# Tracing substitutions in a nanobody against ParE

We began with a nanobody of 112 residues that had no settled place on its target: the modelling could not position it with confidence. That target was the plasmid stabilization protein ParE, from Alphaproteobacteria.

Target sequence: MRGKRIVSLAAAAQADLDNIAAWTTDNFGPSQAESYIEAIVDTIDELTAQNSPSRSLARDEVAKGMRTLHMRKRGRRGRHFLLYSETEEEVKIQRVLHDGMELSRHLPREDV

Starting nanobody: EVQLVESGGGLVQAGGSLRLSCVASGIGKSILFLAWYRQPPGNERDWVATILQRLIGYADSVKGRFTVSRDNAKNTLYLQMNSLEPEDTATYYCWDGSDSIWGQGTLVTVSS

Modelled complex:
């Protein structure tokens, strides 16, 4: 088996993580924020495998080659998903977005 | 109760190198989300680099010149800064995303 892919963060994804951490700390305290960030990190770590998880969805309507991976799965809760791009060797996390708020503006497509 | 202490800042000539350290203490949990930010004089804080386990992100302005690393045994985050330029002059801060806390900062001044 070949080695794992390199996963990196775009600056916008870093800002998303900062905002999530701050919001969760303010509303639920630092212990819950730590657990939530670890769950997001676990979700990101799934992308180090050579192939994306089967629950990942192609989002070519956003841009060719974009995918999303929701953090929720059996044994893990959460309301965020990763927007990422990938090659055979690398994965770049472009955003970390809340599943209830972002579809109307930040994932638009020109379907005209 | 997590505390972050940065060190390694100072005055250096353009083209020089510095290595910054950020020591995390008071932690009963694994710290998985550490980052470097910087605040140039009279400006806002800008993201520099992040390490999440083996996941690494850099701001475009520092790619190829700065390297982030972590020593888990010492709970220490490092920032190796090479080929320093006057625009790298800033107070450099360590950030713990899990607890949403900042260090006190270490000043880096790059003279021409």
């Amino acid at each position: 088996m070949r080695g794992k892919r390199i996963v990196s963060l775009a600056a916008a994804a870093q800002a998303d993580l900062d905002n999530i951490a701050a919001w969760t700390t303010d509303n639920f305290g630092p212990s819950q924020a730590e657990s939530y960030i670890e769950a997001i990190v676990d979700t990101i770590d799934e992308l180090t495998a050579q192939n994306s998880p089967s629950r990942s969805l192609a989002r070519d309507e956003v841009a060719k080659g974009m995918r999303t991976l929701h953090m929720r799965k059996r044994g893990r809760r959460g309301r965020h998903f990763l927007l990422y791009s990938e090659t055979e060797e690398e994965v770049k996390i472009q955003r970390v977005l809340h599943d209830g708020m972002e579809l109307s503006r930040h994932l638009p497509r020109e379907d005209v | 109760e997590v505390q972050l202490v940065e060190s390694g800042g100072g005055l250096v000539q353009a083209g020089g190198s510095l290595r910054l350290s950020c020591v995390a203490s008071g932690i009963g949990k694994s710290i998985l989300f550490l980052a470097w930010y910087r605040q140039p004089p009279g400006n806002e804080r800008d993201w520099v680099a992040t390490i999440l386990q083996r996941l690494i992100g850099y701001a475009d302005s520092v790619k190829g010149r700065f390297t982030v690393s972590r020593d888990n045994a010492k709970n220490t985050l490092y920032l190796q800064m090479n080929s320093l330029e006057p625009e790298d002059t800033a107070t450099y801060y360590c950030w713990d995303g899990s607890d949403s806390i900042w260090g006190q900062g270490t000043l880096v001044t790059v003279s021409s």

All the structures and binding effects we will discuss came from prediction, and none from laboratory measurement. Residues are numbered sequentially along each chain, without an antibody numbering scheme. Each trial made one substitution in the nanobody and was compared with the baseline, the best design up to that point.

## S100K

What S100K produced, in CDR3, was tighter predicted binding. The nanobody now took up a credible pose, with K100 lying against the target's A22 and forming a salt bridge with D26. Lysine offers a long hydrocarbon stem and a positive tip, and both probably helped anchor it on this helix. K100 was carried into the baseline.

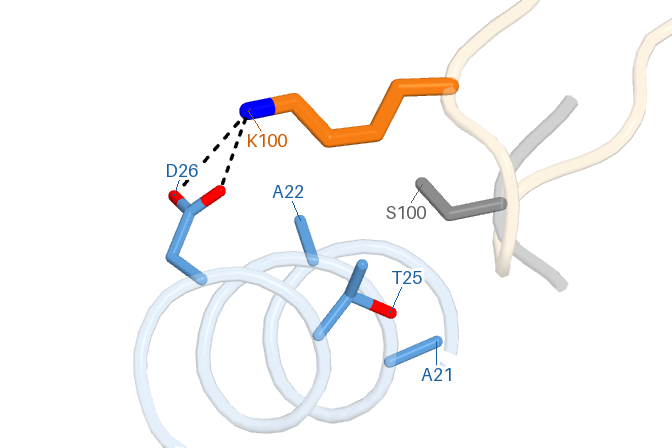
S100K near target A21, A22, T25 and D26, with the old side chain gray, the new one orange and target residues blue. Here and below, any dashes link polar atoms that lie close in one sampled model; the text counts only contacts that most of the models share.

## L52M

With L52M, in CDR2, the predicted affinity stayed about where it was. The leucine had packed against target L17, I37 and V41. Methionine kept L17 and I37 but let go of V41, while the binder's F33 picked up the target's A33. One hydrophobic side chain seemed about as suitable as the other, and the baseline kept leucine.

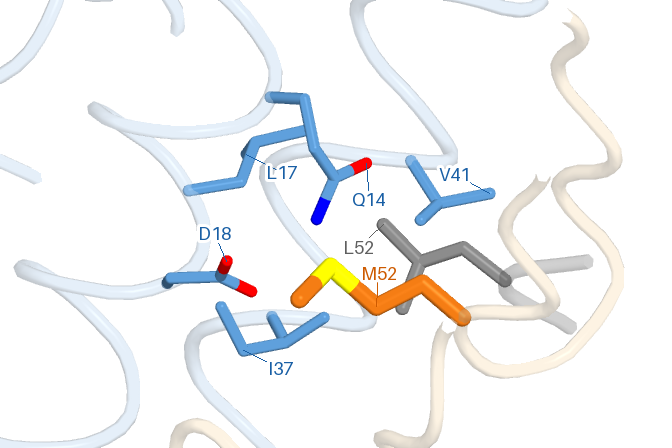
L52M among target Q14, L17, D18, I37 and V41.

## Y58R

Y58R, also in CDR2, appeared highly detrimental to predicted binding. The tyrosine had only grazed target L9, yet with arginine the nanobody could no longer be placed reliably. So light a contact does not explain so large a loss. Y58 stayed.

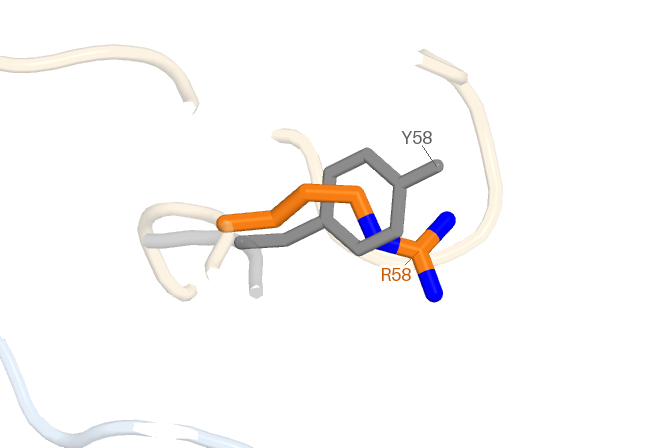
Y58R, with no target residue close enough to be drawn.

## A35M

What A35M gave, in CDR1, was weaker modelled binding. The alanine had just brushed target Q14, and the methionine variant had no dependable pose. There may have been too little room for a longer side chain, so the small one remained in the baseline.

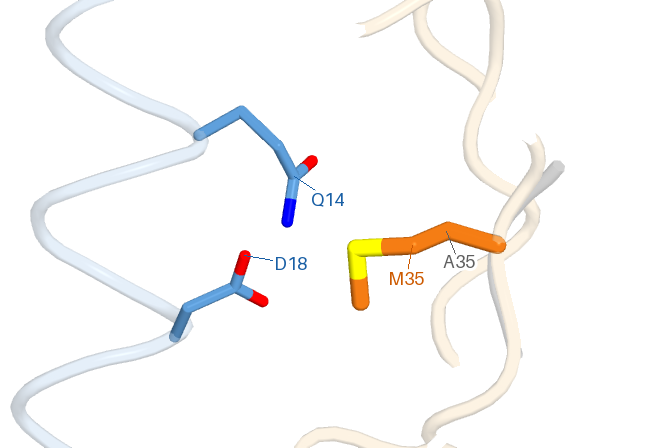
A35M beside target Q14 and D18.

## L52D

With L52D, the computed affinity fell steeply. The leucine's contacts with target L17, I37 and V41 gave way to an uncertain pose. Compare this with methionine, which was tolerated here. Aspartate is short and charged, and taking it out of water to face hydrocarbon side chains is costly. We can infer that position 52 needed hydrophobic character more than one exact shape.

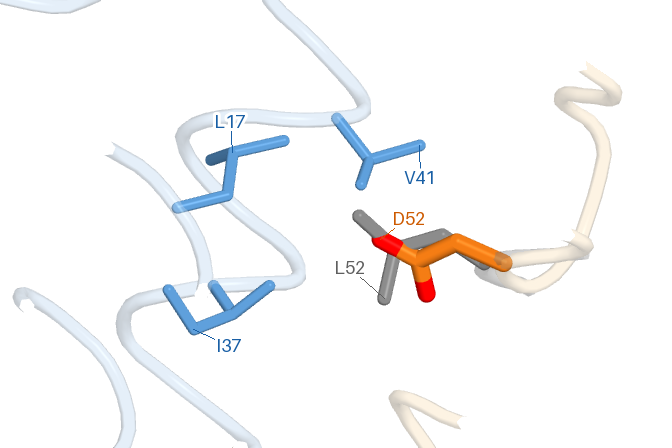
L52D facing target L17, I37 and V41.

## F33H

F33H, in CDR1, appeared unfavorable for predicted binding. The phenylalanine had rested on target I37, whereas histidine left the nanobody without a convincing placement. Both side chains are aromatic, but histidine is smaller and more polar, probably a poorer partner for an isoleucine. F33 was retained.

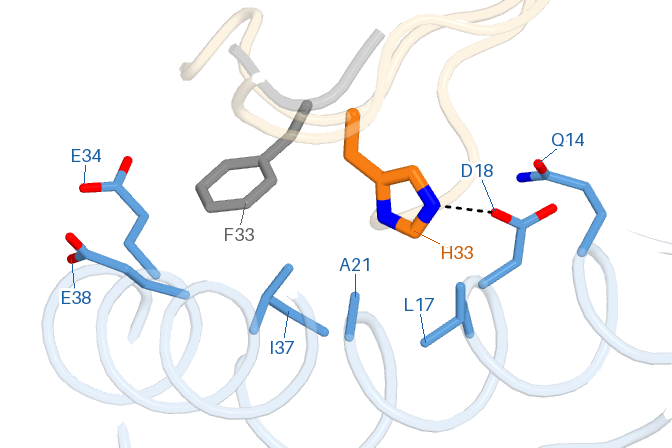
F33H surrounded by target Q14, L17, D18, A21, E34, I37 and E38.

## R54L

What R54L produced, in CDR2, was much weaker predicted binding. The arginine had been doing double duty, packing on target V41 and forming salt bridges with D42 and D45. With leucine, no trustworthy pose emerged. Leucine could in principle cover a valine, but it offers nothing to aspartates, so the missing charge was the likely cause. The arginine stayed.

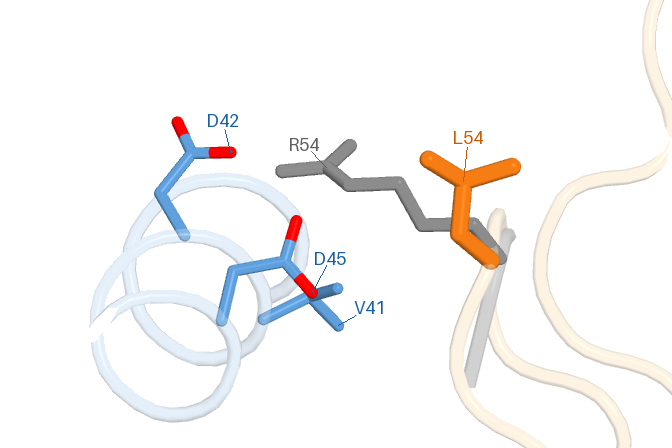
R54L near target V41, D42 and D45, with the variant laid onto the earlier design's pose.

## L55M

With L55M, one step along CDR2, the predicted affinity fell. The leucine had sat against target L9 and I44, where a strand lies beside a helix, and the methionine variant could not be positioned with confidence. Notice that the same exchange had been harmless at position 52. Here leucine's compact, branched shape may have mattered as well as its hydrophobicity, and it was kept.

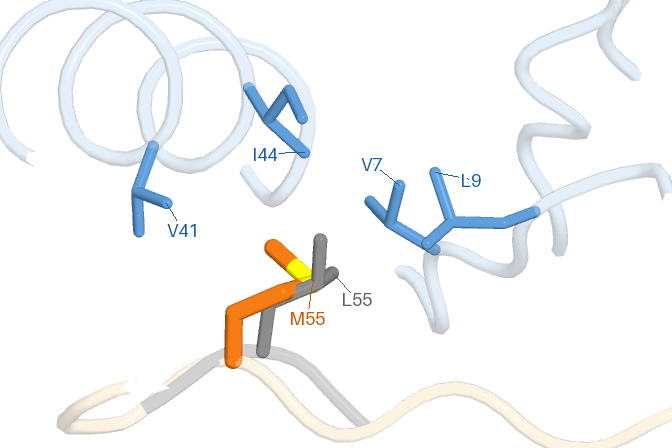
L55M next to target V7, L9, V41 and I44.

## A35H

A35H appeared to harm predicted binding severely. The alanine's light touch on target Q14 again gave way to an unresolved pose. Methionine and histidine differ in chemistry, but both are much larger than alanine, which pointed toward crowding. A rigid ring would be harder to accommodate than a flexible chain, perhaps explaining the greater loss.

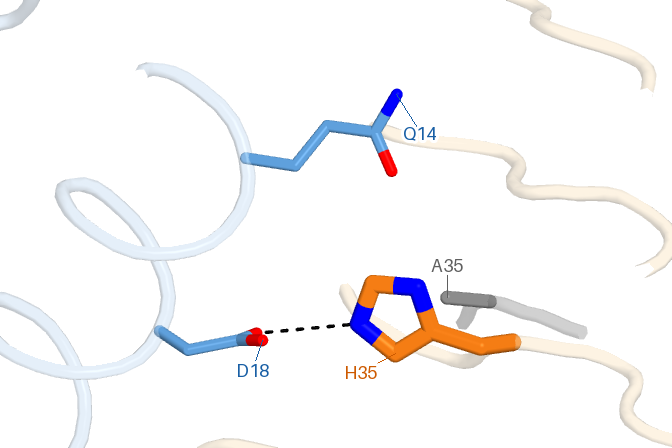
A35H beside target Q14 and D18.

## Q53R

What Q53R brought, in CDR2, was tighter modelled binding. The glutamine had packed on target E38. Arginine reached farther along the helix, lying on V41 and forming salt bridges with D42 and D45. Nearby, the binder's L32 gained contact with E38, and R54 gave up its packing on V41. Another positive charge plausibly suited this acidic stretch, and R53 joined K100 in the baseline.

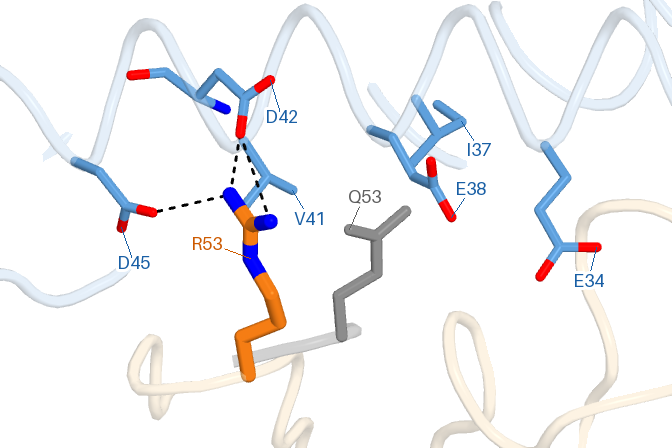
Q53R along target E34, I37, E38, V41, D42 and D45.

## S98Q

With S98Q, in CDR3, the computed affinity dropped. The serine had made a hydrogen bond to target T25 that involved the backbone, while glutamine only packed against T25. The binder's L32 also lost E38, and K100 lost A22. The larger side chain may have nudged the loop out of position, with effects beyond its own site. Serine stayed.

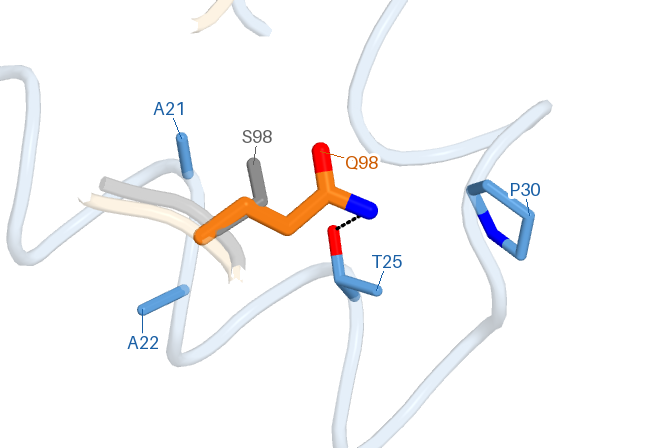
S98Q near target A21, A22, T25 and P30, with the old binder laid onto the new pose.

## R53M

R53M appeared detrimental to predicted binding. Methionine traded the arginine's hold on target V41, D42 and D45 for packing on E34, I37 and E38. Elsewhere, the binder's L52 gained L17 and R54 regained V41, but L32 lost E38 and S98 lost its hydrogen bond to T25. The new packing apparently could not make up for the salt bridges and other lost contacts, and R53 remained.

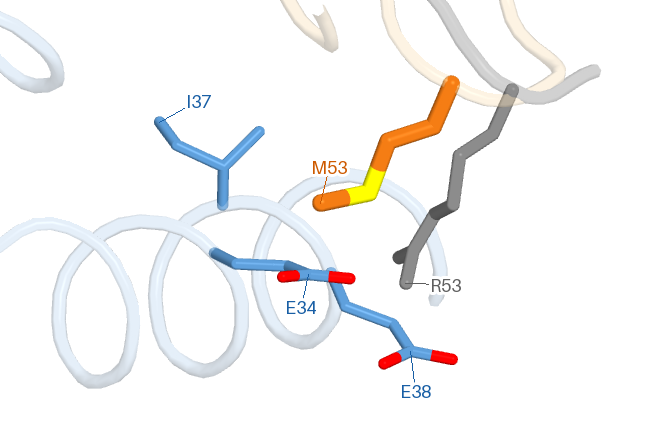
R53M against target E34, I37 and E38, with the old binder laid onto the new pose.

## L55R

What L55R yielded was far weaker computed binding. In this baseline, the leucine lay against target V7, S8, L9 and I44, and with arginine the pose became unreliable. Positive charge had suited positions 53 and 54, but position 55 faced a mostly hydrophobic patch. A long, charged side chain probably mismatched it in both shape and chemistry, consistent with a loss greater than methionine's.

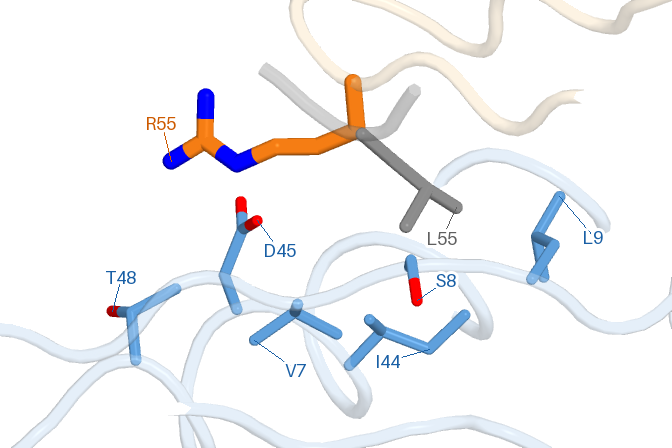
L55R near target V7, S8, L9, I44, D45 and T48, with the variant laid onto the earlier design's pose.

## F33V

With F33V, the predicted affinity fell sharply. By now the phenylalanine was packing on target L17, D18 and A21, whereas valine made only glancing contact with Q14, D18 and A21. The binder's L32 also lost E38 and gained I37. Valine kept the hydrophobicity but lacked the reach. Taken with the histidine result, this suggested that position 33 needed a side chain both large and nonpolar.

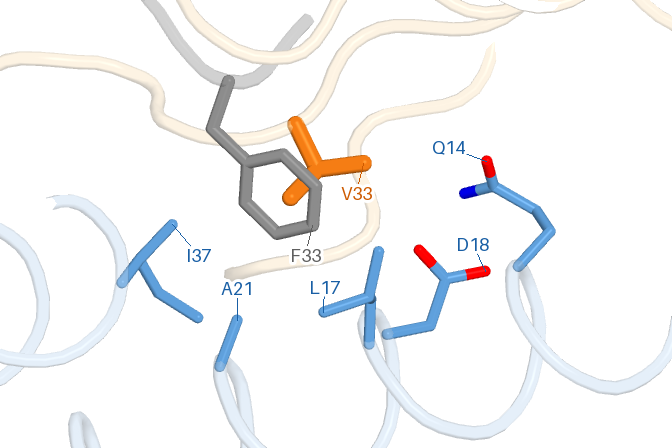
F33V facing target Q14, L17, D18, A21 and I37.

## R53H

R53H appeared very damaging to modelled binding. The arginine's packing on target V41 and its salt bridges with D42 and D45 disappeared, leaving histidine against E38, which the binder's L32 no longer touched. Histidine is shorter and mostly uncharged at neutral pH. Glutamine, methionine and histidine had all ranked below arginine, suggesting that this position favored a positive charge with a long reach.

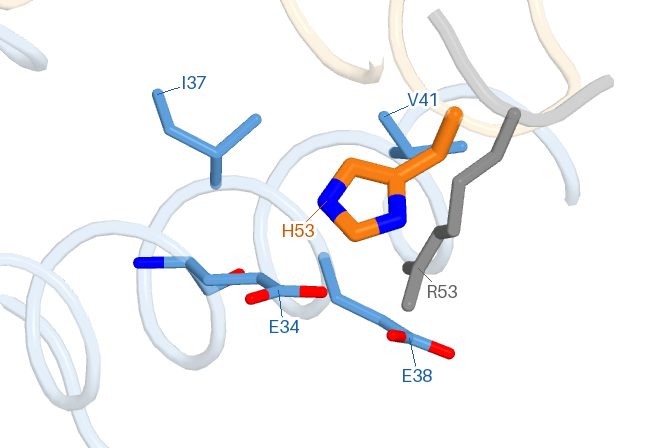
R53H near target E34, I37, E38 and V41, with the old binder laid onto the new pose.

## L32R

What L32R produced, in CDR1, was weaker predicted binding. The leucine had packed against target E34 and E38, and arginine replaced that packing with a salt bridge to E34. So a new salt bridge did not guarantee a gain. Glutamates have hydrocarbon stems too, and covering them may have been worth more than the charge pairing. L32 was kept.

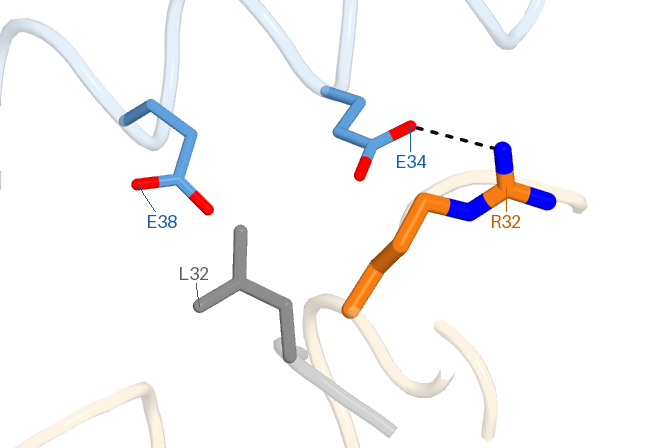
L32R beside target E34 and E38.

## G57F

With G57F, in CDR2, the predicted affinity rose substantially. Glycine, which has no side chain, had scarcely reached target L9. Phenylalanine lay across V7, S8 and L9, while the binder's L55 lost L9 and gained V41. The ring probably covered strand surface that had been underused, extending the hydrophobic interface. F57 entered the baseline.

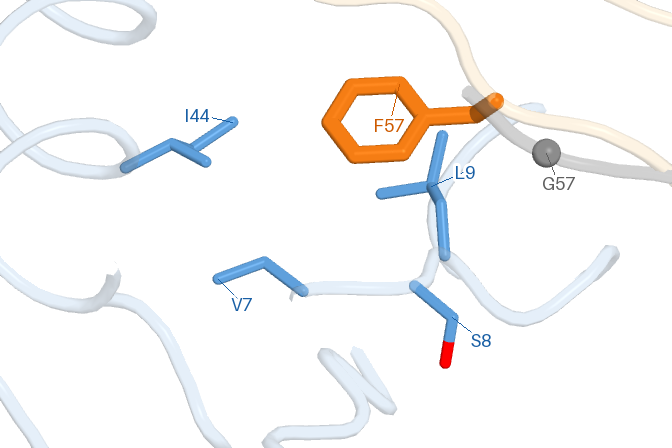
G57F against target V7, S8, L9 and I44.

## S100K/Q53R/G57F

That brings us to the best design overall, S100K/Q53R/G57F. It was predicted to bind far better than the starting nanobody, and its interface was modelled with confidence.

Final nanobody: EVQLVESGGGLVQAGGSLRLSCVASGIGKSILFLAWYRQPPGNERDWVATILRRLIFYADSVKGRFTVSRDNAKNTLYLQMNSLEPEDTATYYCWDGSDKIWGQGTLVTVSS

Some contacts had shifted along the way. In the final model, the binder's R53 paired with target E38, leaving D42 and D45 to R54. The framework took part as well: Y37 hydrogen-bonded to target D18, W47 packed on L9, A11 and Q14, and D60 formed a salt bridge with K92. The binder's K29 paired with target E34, while T50 and W95 hydrogen-bonded to Q14 and D18, respectively. No trial tested these positions, so their individual worth remained unknown.

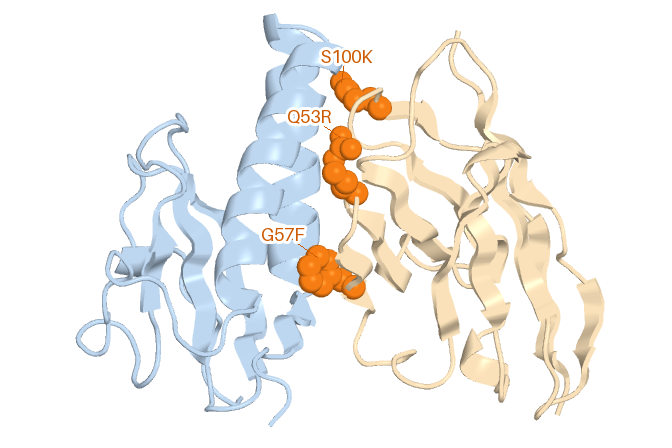
The whole final complex, with the target pale blue, the binder pale orange and the side chains that differ from the start as orange spheres.

## What ParE asks of a binder

So what did the predictions favor? First, they favored hydrophobic coverage of the target's helical L17, A21, I37, V41 and I44, extending onto the strand from V7 to L9. On the binder, that meant phenylalanine at 33 and 57, leucine at 55, and leucine or methionine at 52.

Second, they favored long, positive side chains at the acidic borders of that surface: lysine at 100 for target D26, and arginine at 53 and 54 for E38, D42 and D45. Third, they favored keeping the binder's A35 and S98 small and retaining L32 and Y58, although the contacts left the role of Y58 unexplained.

The predictions argued against putting charge on the hydrophobic patches, making position 33 smaller or more polar, enlarging 35 or 98, and removing either CDR2 arginine. Even beside a target glutamate, as at position 32, giving up existing packing for a salt bridge was expected to weaken binding.